User: The target is flagellar assembly factor FliW, from Bacillaceae.

Target sequence: MKIATKYHGEIEVNREEVITFSKGIPGFLEEEKFTLLPLNDEDIFFLLQSLKTPDLAFVITDPFAFYKEYDFNLASHYMTELDITSEKNVMVYAFVTMMDPFLESTINLQAPLILNREQKRGRQIILTDTDYKTKHPLFQKRMKQGESFCLS

Starting minibinder: NPLSEEDREILEEFERYMEEFEKYKGNKKKFRETFREFLEFVGEYRETNPELIARLARRFLRWMFRRFLRQ

Predicted starting complex, target first:
């Protein structure tokens, strides 16, 4: 199918590339269908592009590439909602706020995007039993030089 | 201002990372390992050389998104 996009113009999207968010995304509950557009060949950054709304796209990334210790438990009701029967079908992404300068960009570790790669169902969840915030530095400060790691 | 010796060394290290990224673009495992090292490099200098690192991070962004941002 062909869809209009703000950043890519008209593009072709196959049915198997469509991801359904039956509960929408917080703040965008009427947006049920998205596709992933890779921003690089190495699968680190993507656009989550609305099929319905050409100018609605979210920058998302692999949070484990930036925060190797990132970890959380996926509540069983989310596994049921997303029809997840195996952990191997779970994909995890985090929303990125692109800043100028890019070095100041942030990543939302509190509200990851959970995707069933087989069933093509997705949900942005909110972690309530962790200390993760909606704004973590995309580029962490190093602690090896004796400088304090500052979480604000 | 002319580059300090430290700035020149940072720039040379950045260029080595860019060469490695180009070398490994078909190898996701090695690319991700290099990417982690690159993030440590950025984190090391972002406080001490913020203007240079901000500029280099922008160059990296343009390279990373080259398929999407080429216009």
């Amino acid at each position: 199918m062909k869809i209009a996009t703000k950043y890519h113009g008209e593009i072709e999207v196959n049915r198997e590339e469509v991801i359904t968010f039956s509960k929408g995304i917080p703040g965008f509950l009427e947006e049920e269908k998205f596709t992933l557009l890779p921003l690089n060949d190495e699968d680190i950054f993507f656009l989550l592009q609305s099929l319905k709304t050409p100018d609605l796209a979210f920058v998302i990334t692999d949070p484990f590439a930036f925060y190797k210790e990132y970890d959380f438990n996926l509540a069983s009701h989310y596994m049921t909602e997303l029809d997840i029967t195996s952990e191997k079908n779970v994909m995890v992404y985090a929303f990125v706020t692109m800043m100028d300068p890019f070095l100041e960009s942030t990543i939302n570790l509190q509200a990851p995007l959970i995707l069933n790669r087989e069933q093509k169902r997705g949900r942005q969840i909110i972690l309530t039993d962790t200390d993760y915030k909606t704004k973590h530095p995309l580029f962490q400060k190093r602690m090896k030089q004796g400088e304090s790691f500052c979480l604000s | 201002n002319p580059l300090s010796e430290e700035d020149r060394e940072i720039l040379e290290e950045f260029e080595r990372y860019m060469e490695e990224f180009e070398k490994y673009k078909g190898n996701k495992k090695k690319f991700r390992e290099t990417f982690r090292e690159f993030l440590e490099f950025v984190g090391e200098y972002r406080e001490t050389n913020p203007e240079l690192i901000a500029r280099l991070a922008r160059r990296f962004l343009r390279w990373m998104f080259r398929r999407f941002l080429r216009q």

Reply: All structures and changes in binding described here are computed predictions, not measurements.

User: Say what Phe31Arg in the binder does to the interaction with the target.

Reply: It is predicted to loosen the interaction greatly. Phe31, in the binder's second helix, rests against the target's Glu42 and Ile44. Arginine might seem a good partner for that acidic loop, but the design has no reliable placement on the target. Losing a flat, hydrophobic ring beside Ile44 probably costs more than the charge can repay.

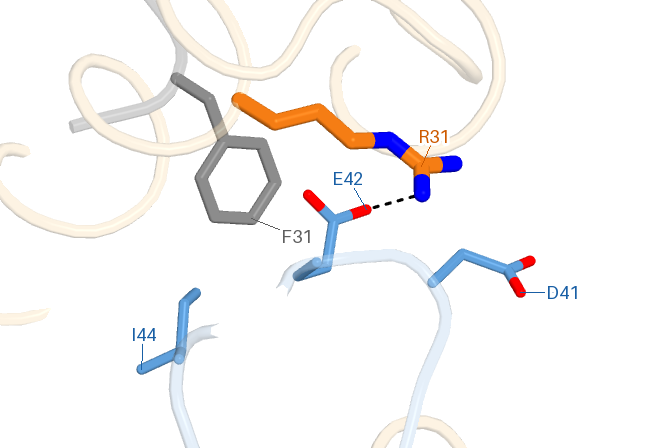
Phe31Arg near the target's Asp41, Glu42 and Ile44, with the old side chain gray, the new one orange and target residues blue. Only one of the repeated predictions is pictured each time, with dashes for its possible hydrogen bonds; a bond that most other predictions lack is treated as absent in the text.

User: Is the Phe35Gly variant predicted to bind the target more strongly?

Reply: No, it is predicted to bind far more weakly. Phe35, one helical turn beyond Phe31, sits against a hydrophobic patch made of the target's Ile44, Ala65 and Phe66. Glycine has no side chain to cover that patch, which likely explains why this design finds no convincing binding position.

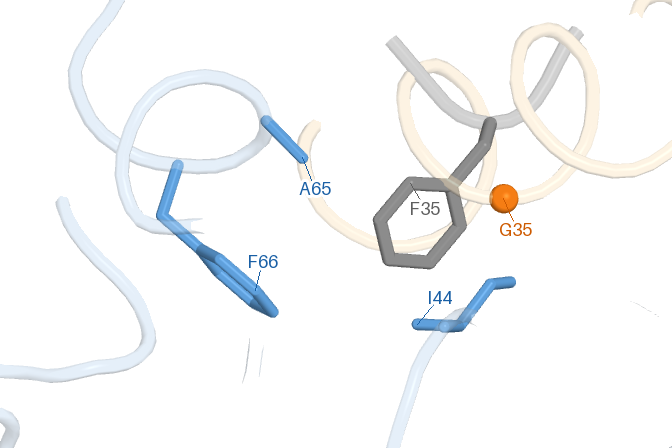
Phe35Gly beside the target's Ile44, Ala65 and Phe66.

User: Which better describes the Phe31Leu variant: a stronger binder than the running best, or a weaker one?

Reply: A weaker one by prediction, though the drop is smaller than with arginine. Its placement is too uncertain to show whether leucine still reaches the target's Glu42 and Ile44. The comparison suggests that hydrophobic character helps here, but that a smaller, branched side chain cannot fully replace the ring.

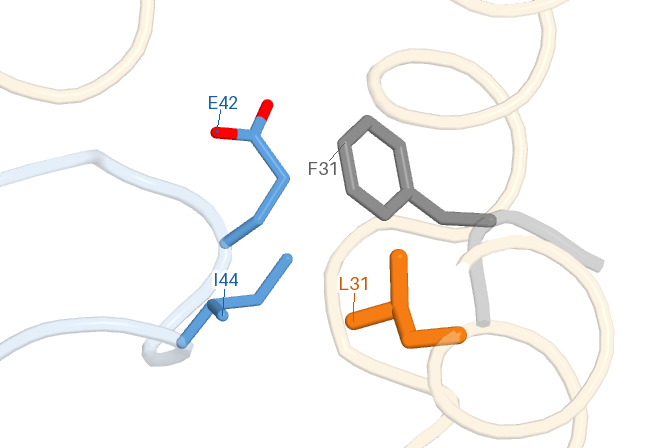
Phe31Leu next to the target's Glu42 and Ile44.

User: How would binding shift if the binder took on Glu40Gly?

Reply: It would likely weaken. Glu40, in the second helix, lies against the target's Arg142, and with glycine the complex cannot be modelled with confidence. The substitution removes that side chain and also puts a flexible residue within a helix, so either change could be responsible.

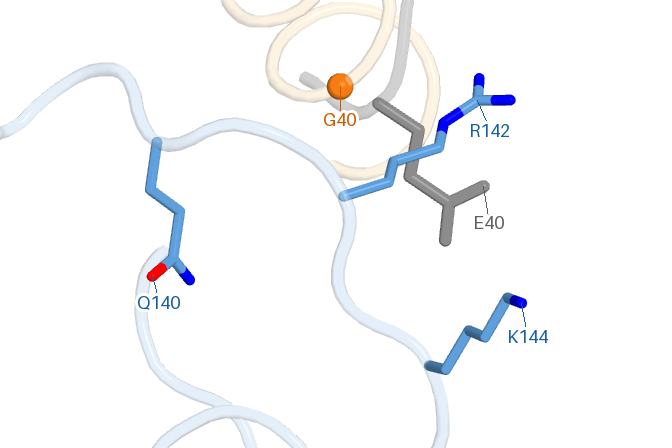
Glu40Gly near the target's Gln140, Arg142 and Lys144.

User: What does Phe35Asn do to the interaction?

Reply: It loosens the predicted interaction sharply, and again no dependable arrangement emerges. Asparagine offers a small polar amide where phenylalanine covers the target's Ile44, Ala65 and Phe66. Taken with the glycine result, this suggests that the patch needs a large nonpolar partner.

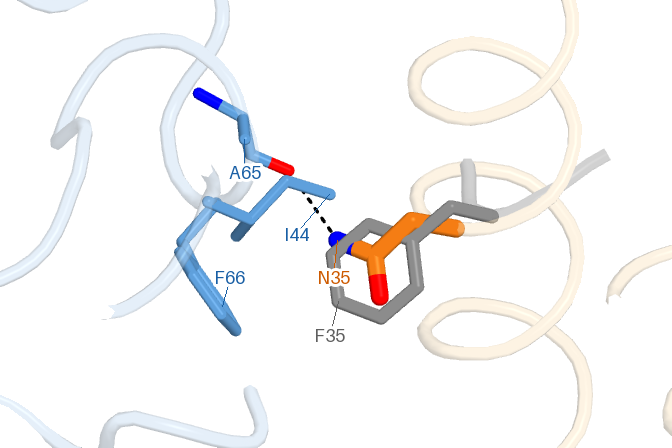
Phe35Asn facing the target's Ile44, Ala65 and Phe66.

User: Is Phe68Met predicted to give stronger binding?

Reply: No, it appears comparable. Phe68, in the binder's tail after the third helix, touches the target's Tyr7, His8, Leu39 and Leu47. Methionine keeps His8 and Leu39 while giving up the others, so a flexible hydrophobic side chain seems to be enough. The starting design remains the running best.

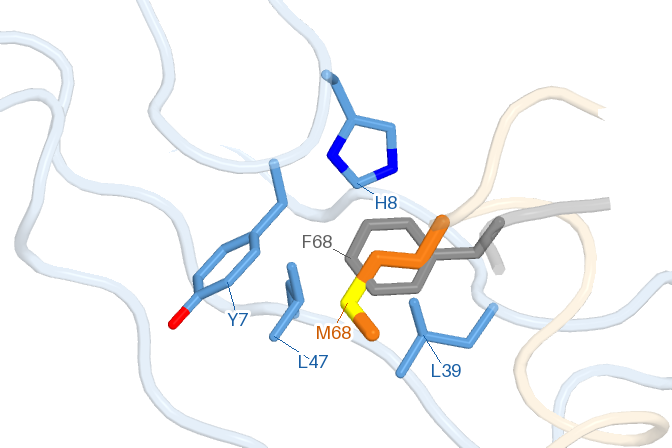
Phe68Met among the target's Tyr7, His8, Leu39 and Leu47.

User: With Met64Gln and Phe68Met together, is the design a stronger or a weaker binder than the running best?

Reply: A weaker one, the prediction says. Met64, in the third helix, leans on the target's Asn40, while Phe68 meets the patch around the target's Leu39. The new contacts are unknown because the design does not dock convincingly. Since Phe68Met alone is neutral, suspicion falls on the polar glutamine, by itself or in combination with it.

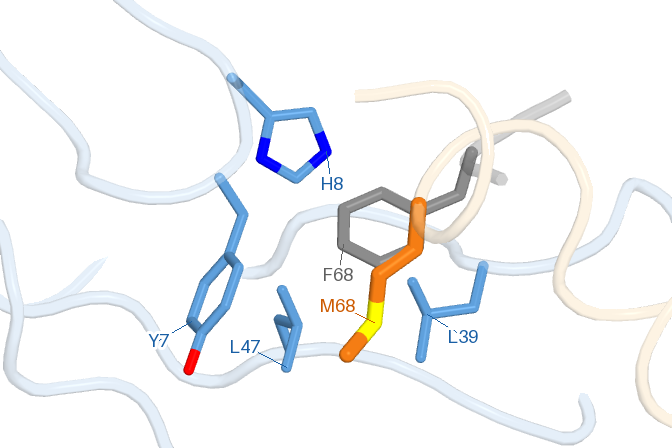
Phe68Met near the target's Tyr7, His8, Leu39 and Leu47, with the variant laid onto the earlier design's pose.

User: How would binding change with Phe65Met?

Reply: It would probably strengthen. Phe65, in the third helix, contacts the target's Leu39, Phe45 and Met98, and methionine keeps all but Met98. Elsewhere, the binder's Arg32 gains a hydrogen bond to the backbone of the target's Asp43, Ala54 reaches the target's Leu103, and Phe68 trades the target's His8 for Asn40. The binder's Leu61 loses the target's Met98. A slimmer, more flexible side chain may let the helices settle better. This design becomes the running best.

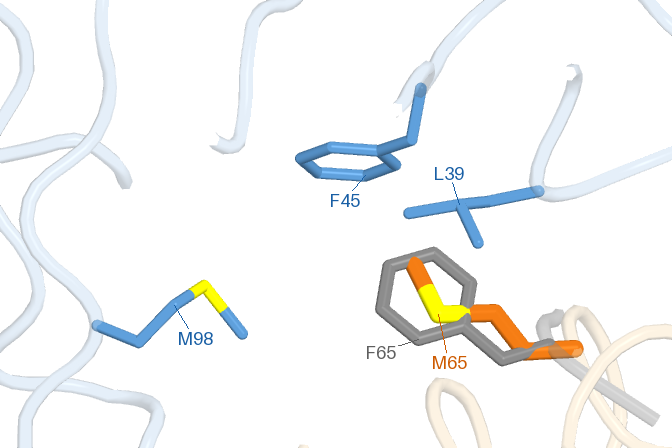
Phe65Met with the target's Leu39, Phe45 and Met98.

User: Say what Gly43Tyr does to the interaction.

Reply: It is predicted to loosen it severely. Gly43, in the second helix, comes close enough to the target's Arg142 for their backbones to hydrogen bond. With tyrosine there is no trustworthy model of the complex. Such a close approach probably leaves no room for a bulky ring.

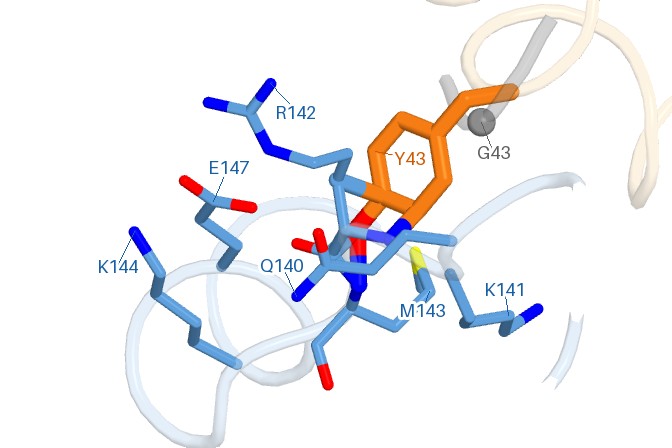
Gly43Tyr beside the target's Gln140, Lys141, Arg142 and Met143.

User: Is the Pro50Tyr variant predicted to bind more strongly?

Reply: Yes, it appears to bind much more strongly. Pro50, early in the third helix, only grazes the target's Leu103. Tyrosine lies against both Leu103 and Glu104 and hydrogen bonds to Glu104. The binder's Ala57 also reaches Leu103, although Met65 loses the target's Phe45 and Phe68 loses its Pro38. A ring with a polar tip plausibly suits a leucine next to a glutamate. Tyr50 joins Met65 in the running best.

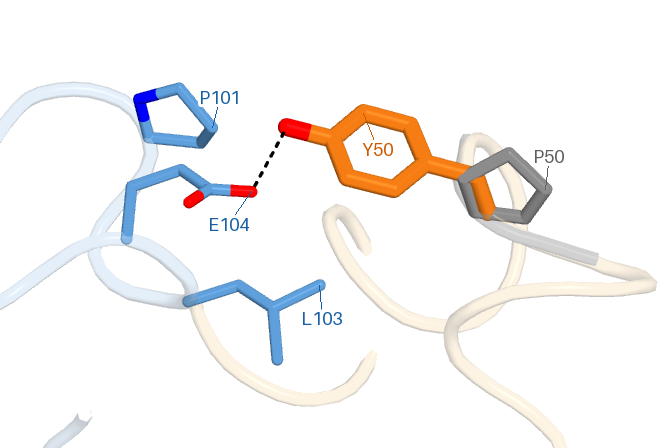
Pro50Tyr near the target's Pro101, Leu103 and Glu104.

User: Which describes the Arg32Ile variant better, stronger or weaker than the running best?

Reply: Far weaker, as modelled. Arg32, in the second helix, forms a salt bridge with the target's Asp62. Isoleucine instead touches the target's Ile44 and Ala65. Other polar links disappear too: the binder's Lys28 loses its salt bridge to the target's Asp43, and Gly43 and Arg46 lose their hydrogen bonds to the target backbone at Arg142 and Phe139, respectively. Arginine may therefore help position the whole helix.

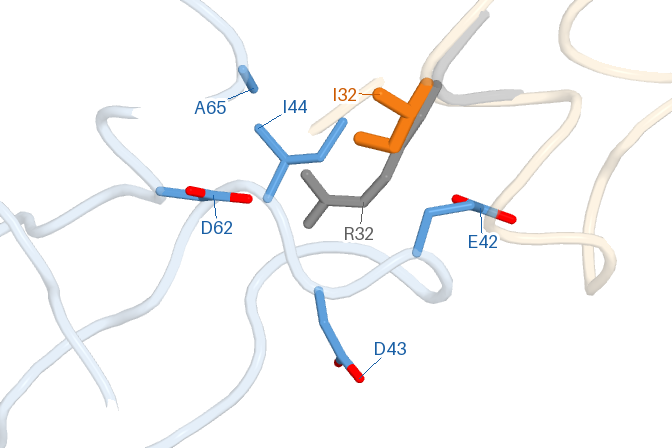
Arg32Ile among the target's Asp43, Ile44, Asp62 and Ala65.

User: How would binding shift with both Glu44Arg and Phe68Tyr?

Reply: It would probably strengthen. In the second helix, Glu44 has a salt bridge with the target's Lys144; arginine gives that up and merely brushes the target's Arg142. In the tail, tyrosine keeps the target's Leu39, leaves Tyr7, His8 and Leu47, and meets Pro38, Asn40 and Asp41, hydrogen bonding to Asp41. The binder's Met65 also regains the target's Phe45. The new hydrogen bond is a plausible contributor, but neither substitution is tested alone, so neither can take the credit. Both enter the running best.

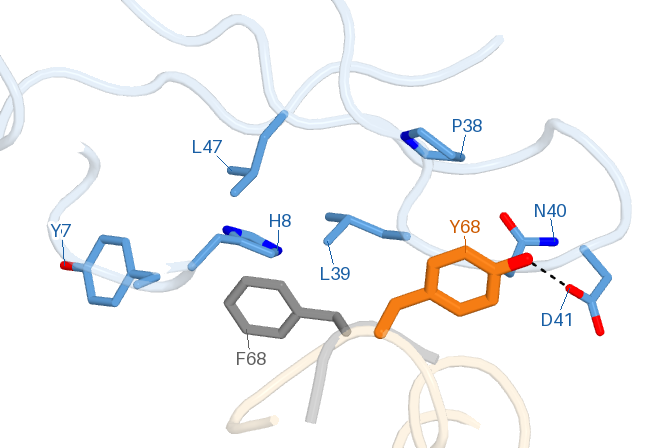
Phe68Tyr with the target's Pro38, Leu39, Asn40 and Asp41.

User: What does Tyr50Trp do to the interaction?

Reply: Nothing notable; the predicted interaction holds. Tryptophan preserves the hydrogen bond to the target's Glu104, but rests on Pro101 rather than Leu103 and Glu104. Either aromatic hydrogen-bond donor seems to serve, and the running best keeps tyrosine.

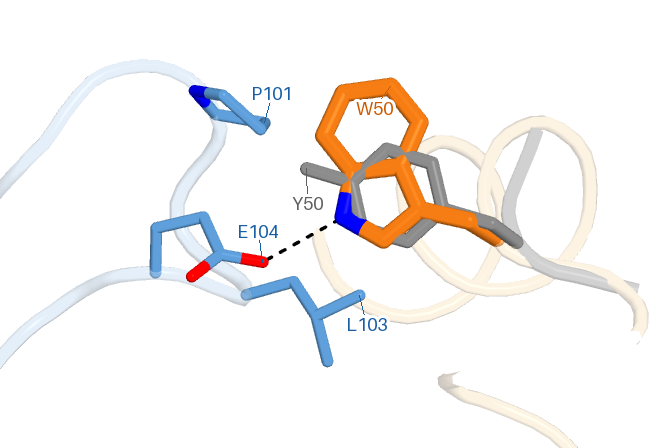
Tyr50Trp near the target's Pro101, Leu103 and Glu104.

User: Is the Arg36Tyr variant predicted to bind more strongly?

Reply: No, it appears about the same. Arg36, in the second helix, just skims the target's Ala65 and Lys68. Tyrosine settles against both and hydrogen bonds to the backbone of the target's Phe64. The binder's Glu6 and Glu40 also gain salt bridges to the target's Lys144 and Arg142, respectively. The contacts do not explain why these additions bring no gain. Arg36 stays.

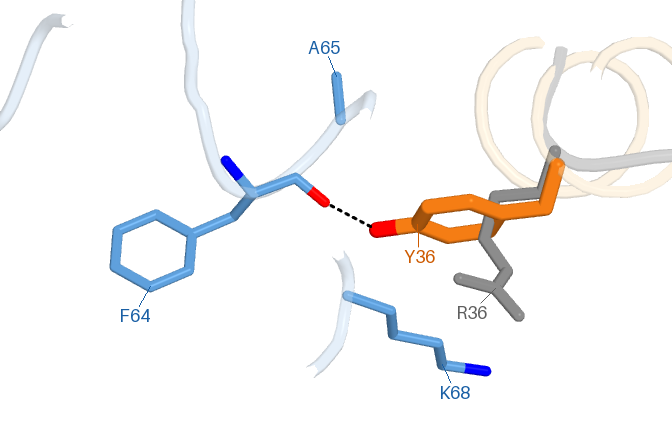
Arg36Tyr beside the target's Phe64, Ala65 and Lys68.

User: Is a design with Arg32Lys and Met64Ala stronger or weaker than the running best?

Reply: It is predicted to be weaker. Arg32 pairs with the target's Asp62 and hydrogen bonds to the Asp43 backbone, whereas lysine, despite its charge, makes no lasting contact. Met64 lies against the target's Asn40 and Phase45-side patch; alanine still touches Phe45 and meets Asn40 through a backbone hydrogen bond. The binder's Trp63 and Arg66 pick up the target's Glu42, and Arg67 its Leu39, but Tyr68 loses the target's Pro38 and Asn40 and its hydrogen bond to Asp41. Either substitution could account for the decline.

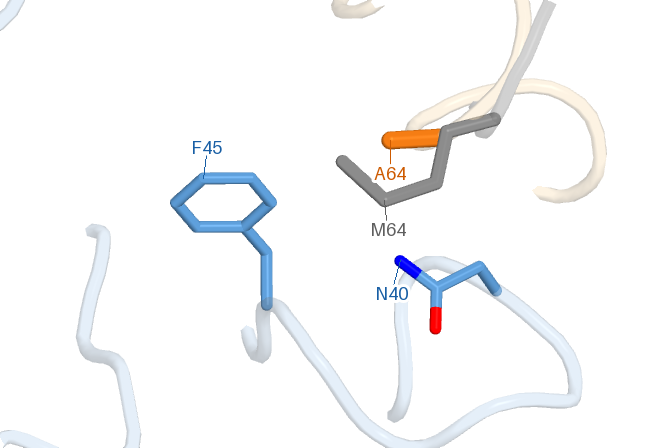
Met64Ala next to the target's Asn40 and Phe45.

User: How would binding shift if the binder took on Lys25Arg and Arg58Asp?

Reply: It would probably not shift. Lys25, in the loop before the second helix, hardly reaches the target's Glu42, while arginine there forms a salt bridge with the target's Asp41. Arg58, in the third helix, has no persistent partner. Aspartate touches the target's Pro101 and hydrogen bonds to the Phe102 backbone, but sits near the like-charged Asp100. The binder's Ala57 also loses the target's Leu103. Gains and losses may cancel, and neither substitution is kept.

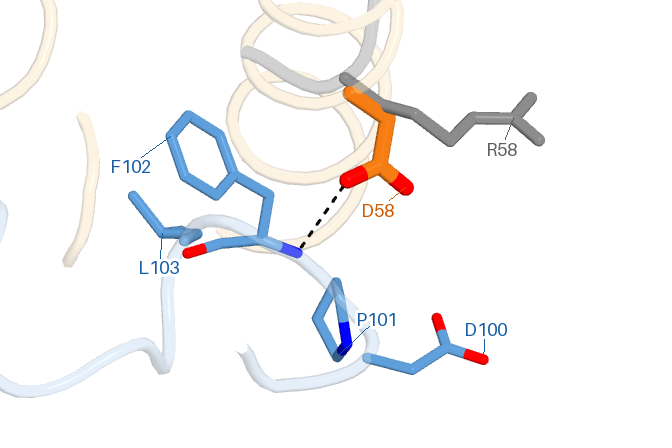
Arg58Asp near the target's Asp100, Pro101, Phe102 and Leu103.

User: Say what Arg32Val does to the interaction.

Reply: It loosens the interaction in the prediction. Valine holds on to nothing on the target, forfeiting the Asp62 salt bridge and the hydrogen bond to the Asp43 backbone. The binder's Arg36 gains a hydrogen bond to the target's Phe64 backbone, but Lys28 loses the target's Asp43 and Ala57 its Leu103. Every replacement tried at position 32 loses the Asp62 pairing, which suggests that arginine's reach and branched, charged tip matter. Arg32 stays.

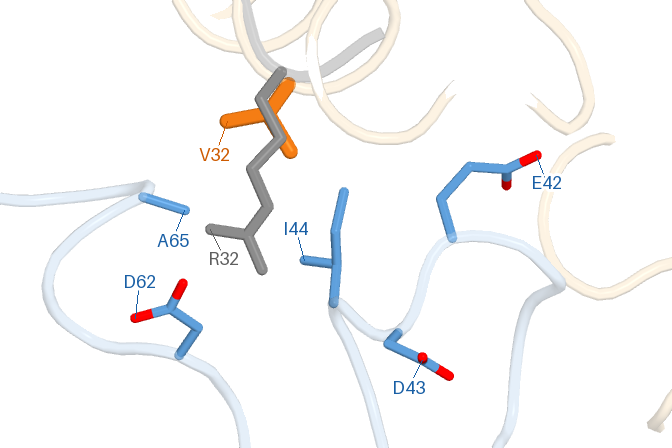
Arg32Val among the target's Asp43, Ile44, Asp62 and Ala65.

User: Which design is best overall?

Reply: The one carrying Glu44Arg, Pro50Tyr, Phe65Met and Phe68Tyr. It is predicted to bind far better than the starting design, with a confidently modelled interface.

Final sequence: NPLSEEDREILEEFERYMEEFEKYKGNKKKFRETFREFLEFVGRYRETNYELIARLARRFLRWMMRRYLRQ

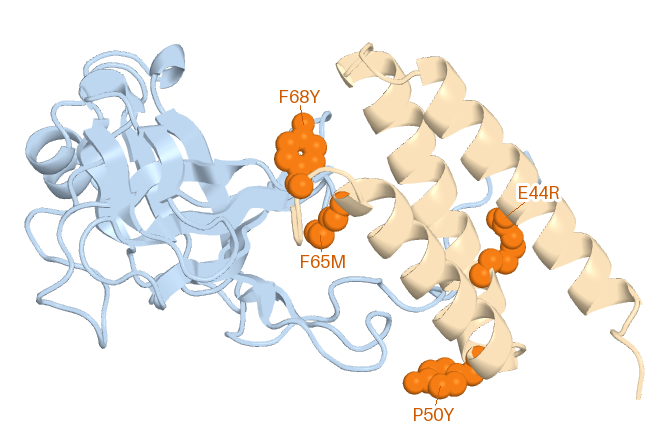
The whole final complex, with the target pale blue, the binder pale orange and the side chains that differ from the start as orange spheres.

User: What does this target want from a binder?

Reply: Along the binder's second helix, the predictions favor phenylalanines at 31 and 35 covering the target's Ile44 and the adjoining Ala65 and Phe66, arginine at 32 linking to the target's Asp62 and Asp43, and glycine at 43 where the backbones meet. The binder's Lys28 and Arg46 add salt bridges to the target's Asp43 and Glu104, and its Leu39 and Val42 cover the target's Phe139, though none of these is varied.

On the third helix and tail, they favor an aromatic hydrogen-bond donor at 50 beside the target's Leu103 and Glu104, and flexible methionine at 65 against the target's Leu39 and Phe45. Methionine at 64 looks worth keeping and tyrosine at 68 fits the target's Asp41 loop, although the evidence for both comes from paired substitutions.

They disfavor small or polar replacements at 31 and 35, branched hydrophobic residues at 32, glycine at 40 and bulk at 43. Extra contacts from positions 25, 36 and 58 bring no predicted benefit in the designs tried.